The target is an XRE family transcriptional regulator from Eubacteriales, with this sequence: MELRNPIEKQPDDPEKKGNNGMTEKVSTQELWGKLFKANAVEDYLDAAGDCQLPEFTEYIKALCSEKGENAENVIRRGNIESSYGHRLFKGTRKPSRDTVLKLAFGLEMDSDGAQQLLKVARVTALHPRVKRDAVIAYCLYHHKSFTEVQQLLYDNNLPTIGEKT

The starting binder is a nanobody (VHH) of 123 residues: QVQLQESGGGLVQAGGSLRLSCTTSGLTSSINDISWFRQAPGEEREFVGAIYLKKDITDYADSVKGRFTISRDNAKNTFYLQMNSLKTEDTAVYYCAAIIEEDEGDENDIKYWGQGTQVTVSS

Here is the predicted structure of the unmutated complex.
């Protein structure tokens, strides 16, 4: 558990943890070991079927199903343009990193859930050594809304999520 | 450049049907998706449905699922919105839009809009 600014938060009373995504069955470190012990890559590939990352579209549909959420609510909460949001849930578009971050807020994920979502989408993880990423991860950990993270990014002169339009 | 022209709007009784047309012209081979939107007075523009040409699949907003159907006629460069079991809340100006992707998936795809066609559903 990383240290927080003690002036701003009570360390013993965090908000309810958000959605942390779906649990992986085997650690990545263990998978590296299996991969490099294999005599041929095909032996690893034959054995690795149930250790593969899920397809992104099926993953977000499964998250919605588990929470009893519909896609339209997730799209709205994440401030995702309606037509594009429906395309993501139909699997006709690959999301940008910022779109994946919008989805993390729309799905009301915590920071662990968001990191898993980024991994499944094959985009760069949040890294605390990058100021923008630190603000985003902080907001996910503290269960802030999309509107709140956008304001905090803006107030700190950092690019807001989705800022290319 | 892509141009879009909607037609087929009008006044219809609740429970009735209408078919809207969206005729495309110009660089139509570059169109990735045709989407339908609607806008009631004082409301924001609302997604109705789309046909995704690359995968040849359709999608619909929950409010119209089962009642509306999108189809196309490639020979006429025309897309249709068949609206069945119409309700008074379906009253709006209906727009078609063409989405042309220049980069991999993001929210800022190029969109070309028709001028809209009025649909009014009376009780």

Every structure here, and every gain, loss or lack of change, is computed rather than measured. Residues are numbered sequentially along each chain, not by an antibody convention.

The starting design meets a basic patch of the target with acidic side chains. Binder Asp33 in CDR1 forms a salt bridge with target Arg87, while Glu101 and Asp109 in CDR3 pair with target Arg87 and Arg93. CDR2 lies along the target from His86 to Thr92, and framework Phe37 and Phe47 rest against target Ser83. Each candidate is made from, and compared with, the best design so far, called the reference.

What happens with Gly105Asp, which adds an acidic side chain to a CDR3 residue whose backbone hydrogen-bonds to target Tyr84?

Result: Predicted binding is about the same, and the reference stays. Asp105 loses that bond and only grazes target Arg93, Ser96 and Lys164, while binder Phe47 leaves target Ser83. A new hydrogen bond from the backbone of binder Asp106 to target Arg93 may offset the losses.

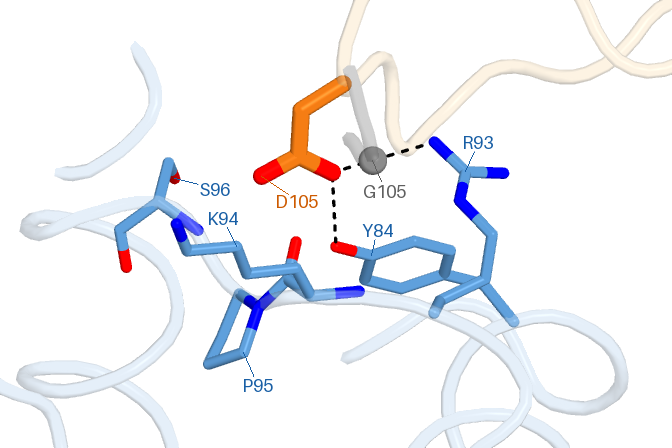
Gly105Asp, with the old residue in gray, the new side chain in orange and target Tyr84, Arg93, Lys94, Pro95 and Ser96 in blue. In every panel, a dashed line is a polar contact in that particular model; the description keeps to bonds found in a majority of the models.

How does Thr58His fare, placing a ring at a CDR2 position that just brushes target Lys90?

Result: The calculation is essentially indifferent, and the substitution is not kept. His58 also just brushes Lys90, and binder Lys55 stops resting on target Thr92. This position probably lies too near the edge for the exchange to matter.

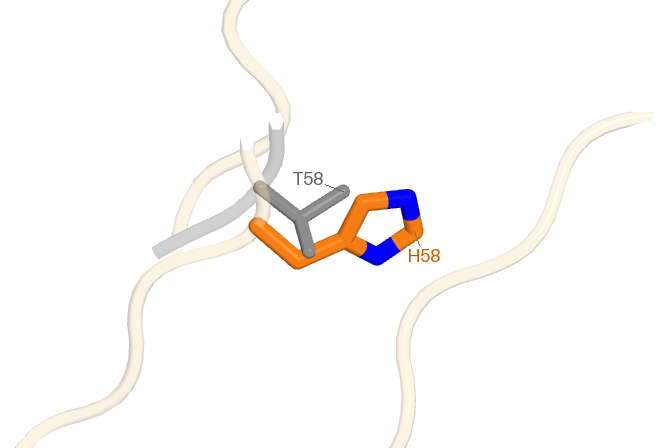
Thr58His, with no target residue close enough to be drawn.

What does Asp33Ile do, putting a branched hydrophobic side chain where CDR1 has a salt bridge to target Arg87?

Result: It is predicted to diminish binding. The binder can no longer be placed reliably, so its new contacts are unknown. Isoleucine cannot pair with arginine's charge, which is a plausible cause.

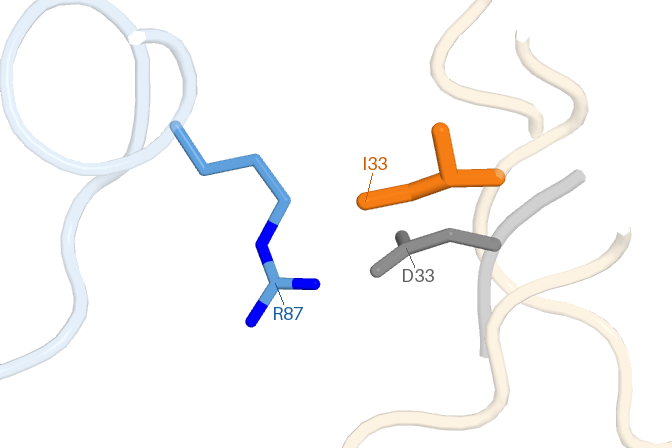
Asp33Ile, shown with target Arg87.

In CDR2, Lys55 hydrogen-bonds to the backbone of target Gly91 and lies against target Thr92. What follows when Lys55Gly removes its side chain?

Result: The candidate is disfavored by the calculation, and its position on the target is uncertain. Glycine cannot reach as lysine does, and it may also loosen the loop.

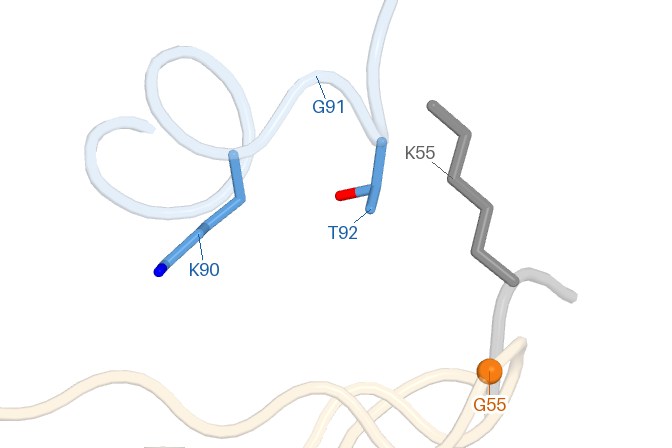
Lys55Gly, shown with target Lys90, Gly91 and Thr92.

Asp106 in CDR3 makes only glancing contact with target Tyr84, Arg93 and Lys164. What is the effect of Asp106Ile?

Result: Binding is predicted to diminish, and no dependable arrangement of the complex emerges. The faint original contacts do not explain this, though aspartate may help shape the loop or suit its basic surroundings.

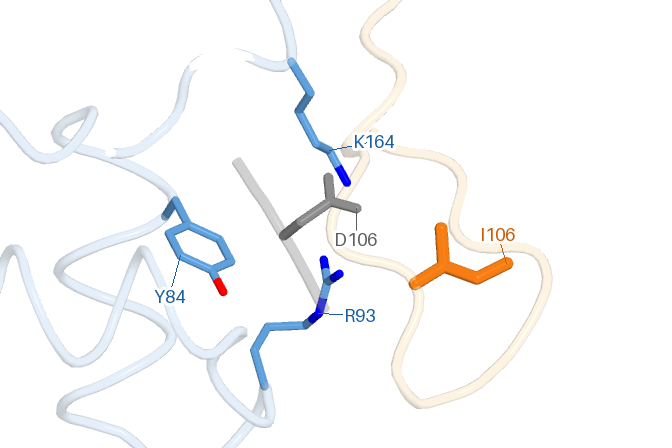
Asp106Ile laid onto the earlier design's pose, with target Tyr84, Arg93 and Lys164.

What about Asp33Lys, which reverses the charge of the CDR1 residue paired with target Arg87?

Result: The calculation disfavors it and cannot settle how the binder sits. Lysine could repel Arg87, but since uncharged isoleucine is also disfavored, loss of the acidic partner is the simpler inference.

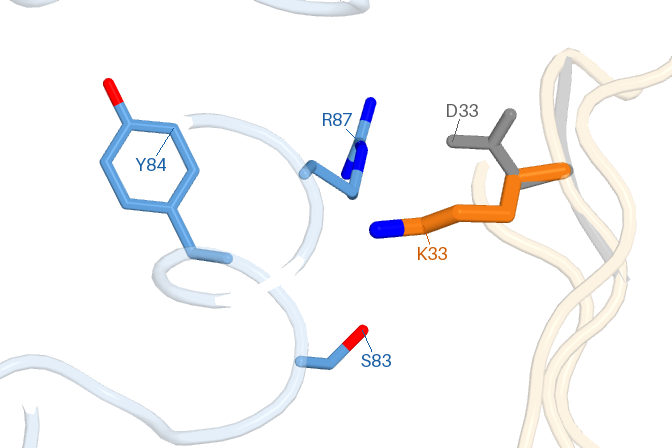
Asp33Lys laid onto the earlier design's pose, with target Ser83, Tyr84 and Arg87.

Asp109 in CDR3 forms salt bridges with target Arg87 and Arg93. How does Asp109His compare?

Result: Predicted binding hardly changes, so aspartate stays. His109 gives up the salt bridges and lies against target Tyr84, while binder Phe47 loses contact with target Ser83. Packing between the rings may compensate for the lost charge pairing.

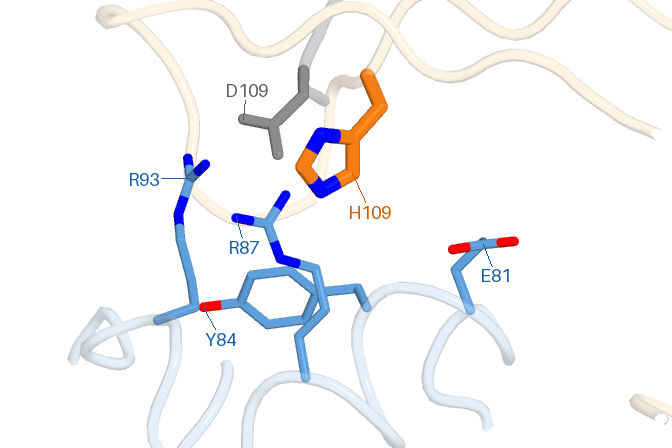
Asp109His, shown with target Glu81, Tyr84, Arg87 and Arg93.

Tyr52 in CDR2 rests against target Arg87, Lys90 and Thr92. What comes of trading its ring for an acid in Tyr52Glu?

Result: The calculation rates the two about equally, and the reference stands. Glu52 keeps only the Thr92 contact, and binder Phe37 and Lys55 lose their packing against target Ser83 and Thr92, respectively. General attraction to the basic patch might balance the reduced packing.

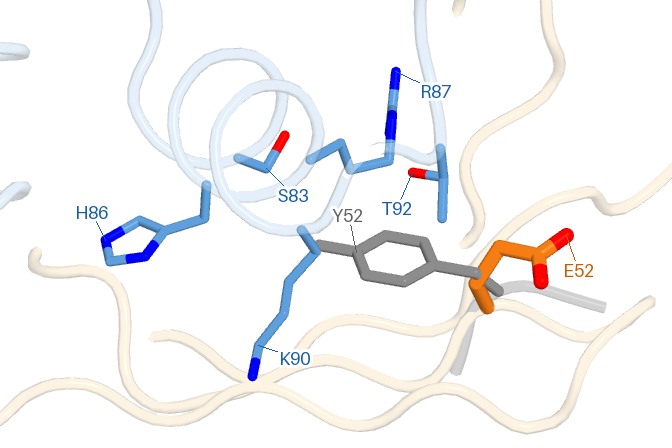
Tyr52Glu, shown with target Ser83, His86, Arg87, Lys90 and Thr92.

Asp59 in CDR2 hydrogen-bonds to target His86 and meets target Lys90 through both packing and a salt bridge. What does Asp59Tyr bring?

Result: It is predicted to diminish binding, leaving no trustworthy placement to inspect. The bulky, uncharged ring probably fits poorly where a short acid lies beside histidine and lysine.

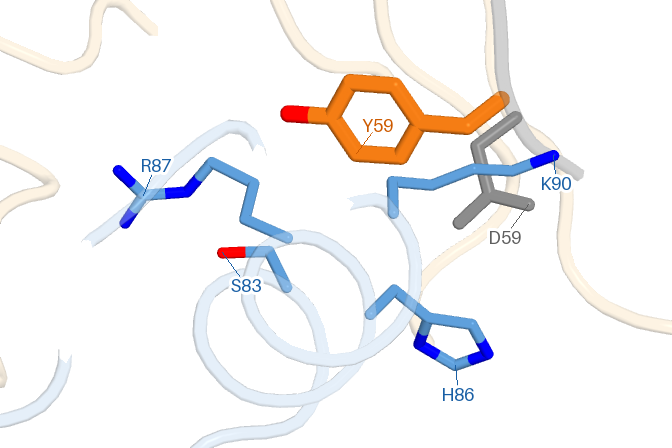
Asp59Tyr, shown with target Ser83, His86, Arg87 and Lys90.

What happens when Asp103Gly removes a CDR3 side chain that only skims target Arg93?

Result: The substitution is predicted to boost binding, and this candidate becomes the reference. The Gly103 backbone hydrogen-bonds to Arg93, while binder Glu104 gains a salt bridge with target Lys94 and packs against it and target Ser96. In CDR2, Tyr52 and Lys55 lose packing against target Lys90 and Thr92, respectively, and Asp59 loses its salt bridge. Glycine's flexibility probably lets CDR3 settle against the target loop, outweighing those losses.

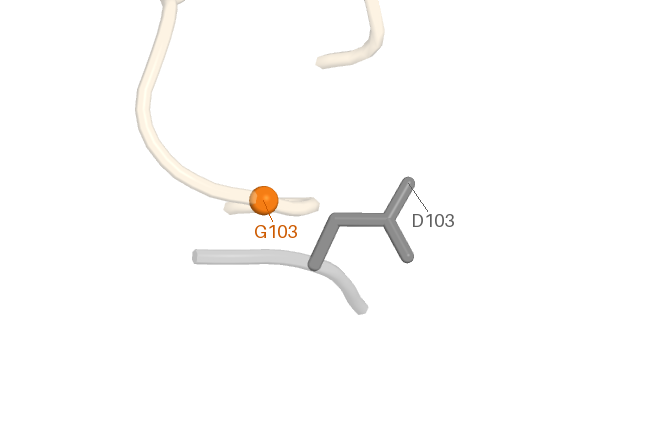
Asp103Gly, with no target residue near enough to be drawn.

Next door in CDR3, Glu102 has only marginal contact with target Arg93. How does Glu102Asp fare, keeping the charge on a shorter side chain?

Result: It is disfavored by the calculation. Asp102 has no lasting target contact, and binder Glu101 and Glu104 lose their salt bridges to target Arg87 and Lys94, respectively, although binder Glu107 gains contacts with target Tyr84 and Lys102. The effect seems to travel through the loop's shape.

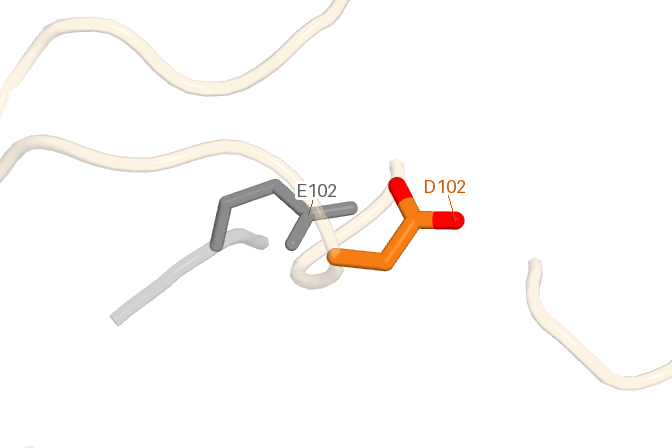
Glu102Asp, with the old binder laid onto the new pose and no target residue close enough to be drawn.

In the current reference, Asp59 of CDR2 simply leans on target Lys90. What does Asp59Pro do?

Result: It is predicted to diminish binding greatly, and the binder's placement becomes unreliable. Proline restricts the backbone and lacks an amide hydrogen, so it may distort this stretch. Together with the tyrosine result, this suggests that a small polar residue suits the site.

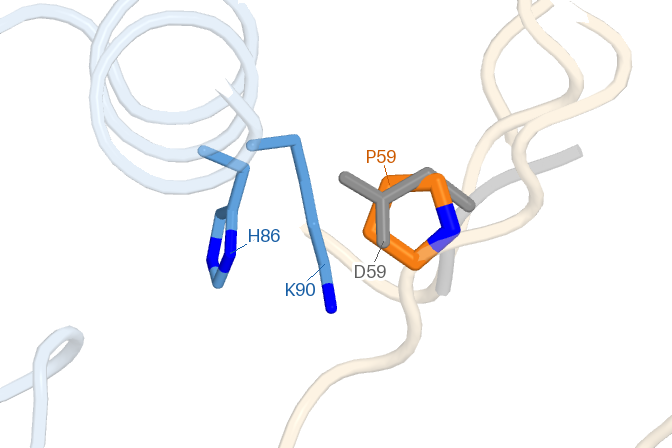
Asp59Pro, shown with target His86 and Lys90.

What follows from Glu102Arg, a charge reversal at the CDR3 position that lightly touches target Arg93?

Result: It is strongly favored by the calculation, making Asp103Gly/Glu102Arg the reference. Arg102 itself still only grazes Arg93. Binder Glu107, however, gains a hydrogen bond to target Ser96 and packing against target Gly162 and Glu163, while binder Glu104 leaves Ser96. As with aspartate here, the effect appears indirect, perhaps because length and charge alter how this very acidic loop arranges itself.

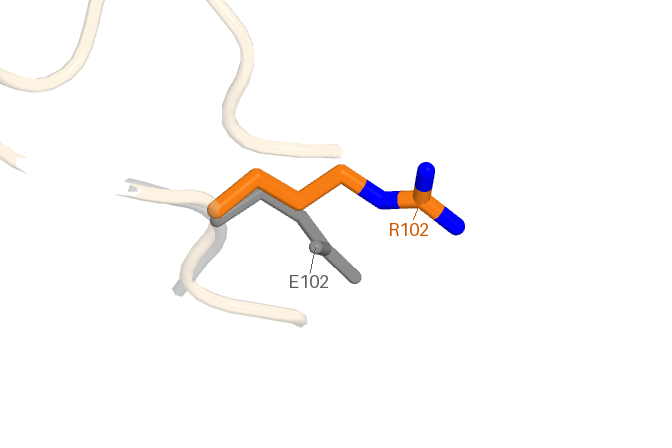
Glu102Arg, with no target residue within drawing range.

The backbone of Gly105 in CDR3 now hydrogen-bonds to target Tyr84 and Arg93 and to the backbone of target Lys94. What does Gly105Asp do in this setting?

Result: Here it is predicted to diminish binding. Asp105 hydrogen-bonds to target Tyr84, Ser96 and Thr99 and keeps the Arg93 bond, and binder Ser35 gains a bond to target Arg87. Yet the backbone pairing with Lys94 is gone, and binder Glu107 loses its contacts with target Ser96 and Gly162. A substitution that was neutral earlier probably costs more once the loop fits closely.

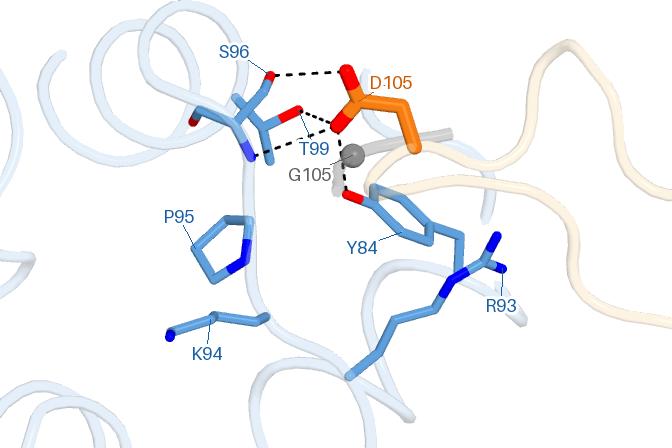
Gly105Asp, shown with target Tyr84, Arg93, Lys94, Pro95, Ser96 and Thr99.

Asp109 in CDR3 now forms its salt bridge with target Arg93 alone. How does the small, neutral side chain of Asp109Ser compare?

Result: The calculation strongly disfavors it. Ser109 scarcely reaches Arg93, and binder Glu107 lets go of target Ser96 and Gly162, though binder Lys55, Glu101 and Glu104 gain contacts. Serine may lose the charge pairing without offering the packing that histidine did, but the two were tried in different references.

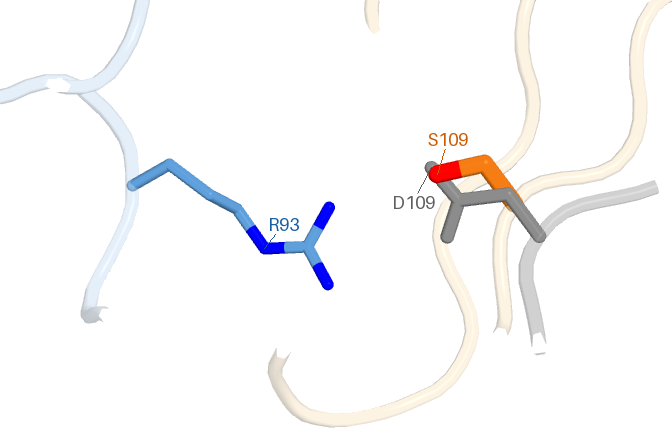
Asp109Ser, shown with target Arg93.

What does Gly105Ala do, adding a methyl group where the CDR3 backbone bonds to target Tyr84, Arg93 and Lys94?

Result: Binding is predicted to diminish sharply. Ala105 rests against target Ser96 without those bonds. The backbones of binder Glu104 and Asp106 pick up target Arg93, but Asp106 comes off target Tyr84 and binder Glu107 loses its bond to Ser96. The fitted loop seems to need glycine, and alanine lacks the polar contacts that may have softened the cost of aspartate.

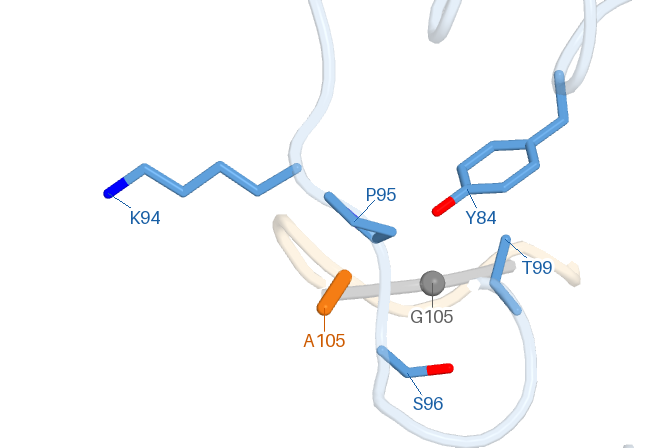
Gly105Ala, shown with target Tyr84, Lys94, Pro95, Ser96 and Thr99.

The best design is Glu102Arg/Asp103Gly, which the calculation strongly favors over the start, with moderate confidence in its modelled interface. Its sequence is: QVQLQESGGGLVQAGGSLRLSCTTSGLTSSINDISWFRQAPGEEREFVGAIYLKKDITDYADSVKGRFTISRDNAKNTFYLQMNSLKTEDTAVYYCAAIIERGEGDENDIKYWGQGTQVTVSS

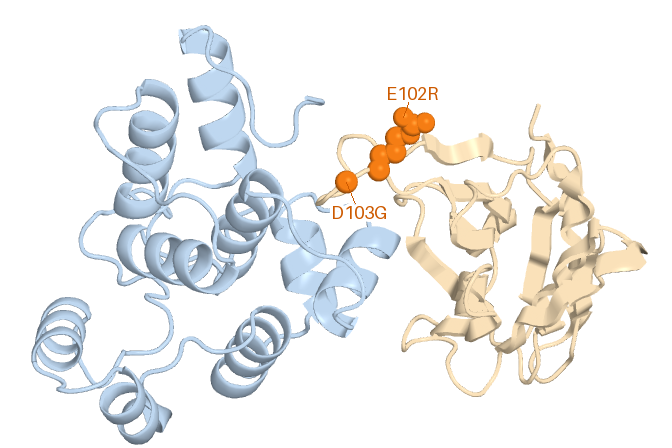
The whole final complex, with the target in pale blue, the binder in pale orange and the side chains that differ from the start as orange spheres.

Against this target, the predictions favor a CDR3 that combines acidic side chains with a close backbone fit. Binder Glu101 pairs with target Arg87 and Arg93, binder Asp109 with target Arg93, and binder Lys111 with target Glu81. Glycines at binder positions 103 and 105 bring the backbone against the target loop around Arg93. Arginine is preferred to either acid at binder position 102, apparently for its effect on the loop, where Glu107 reaches target Ser96, Gly162 and Glu163.

Outside CDR3, binder Phe37, Phe47, Tyr52 and Asp59 cover the target helix from Ser82 to Arg87, with glutamate tolerated in place of Tyr52. The predictions also favor keeping binder Asp33 and Lys55, although both were tested only in the starting design and neither is a clear contact in the final one. They argue against isoleucine or lysine at binder position 33, glycine at 55, tyrosine or proline at 59, isoleucine at 106, serine at 109, and even a small side chain at 105 once the loop lies close to the target.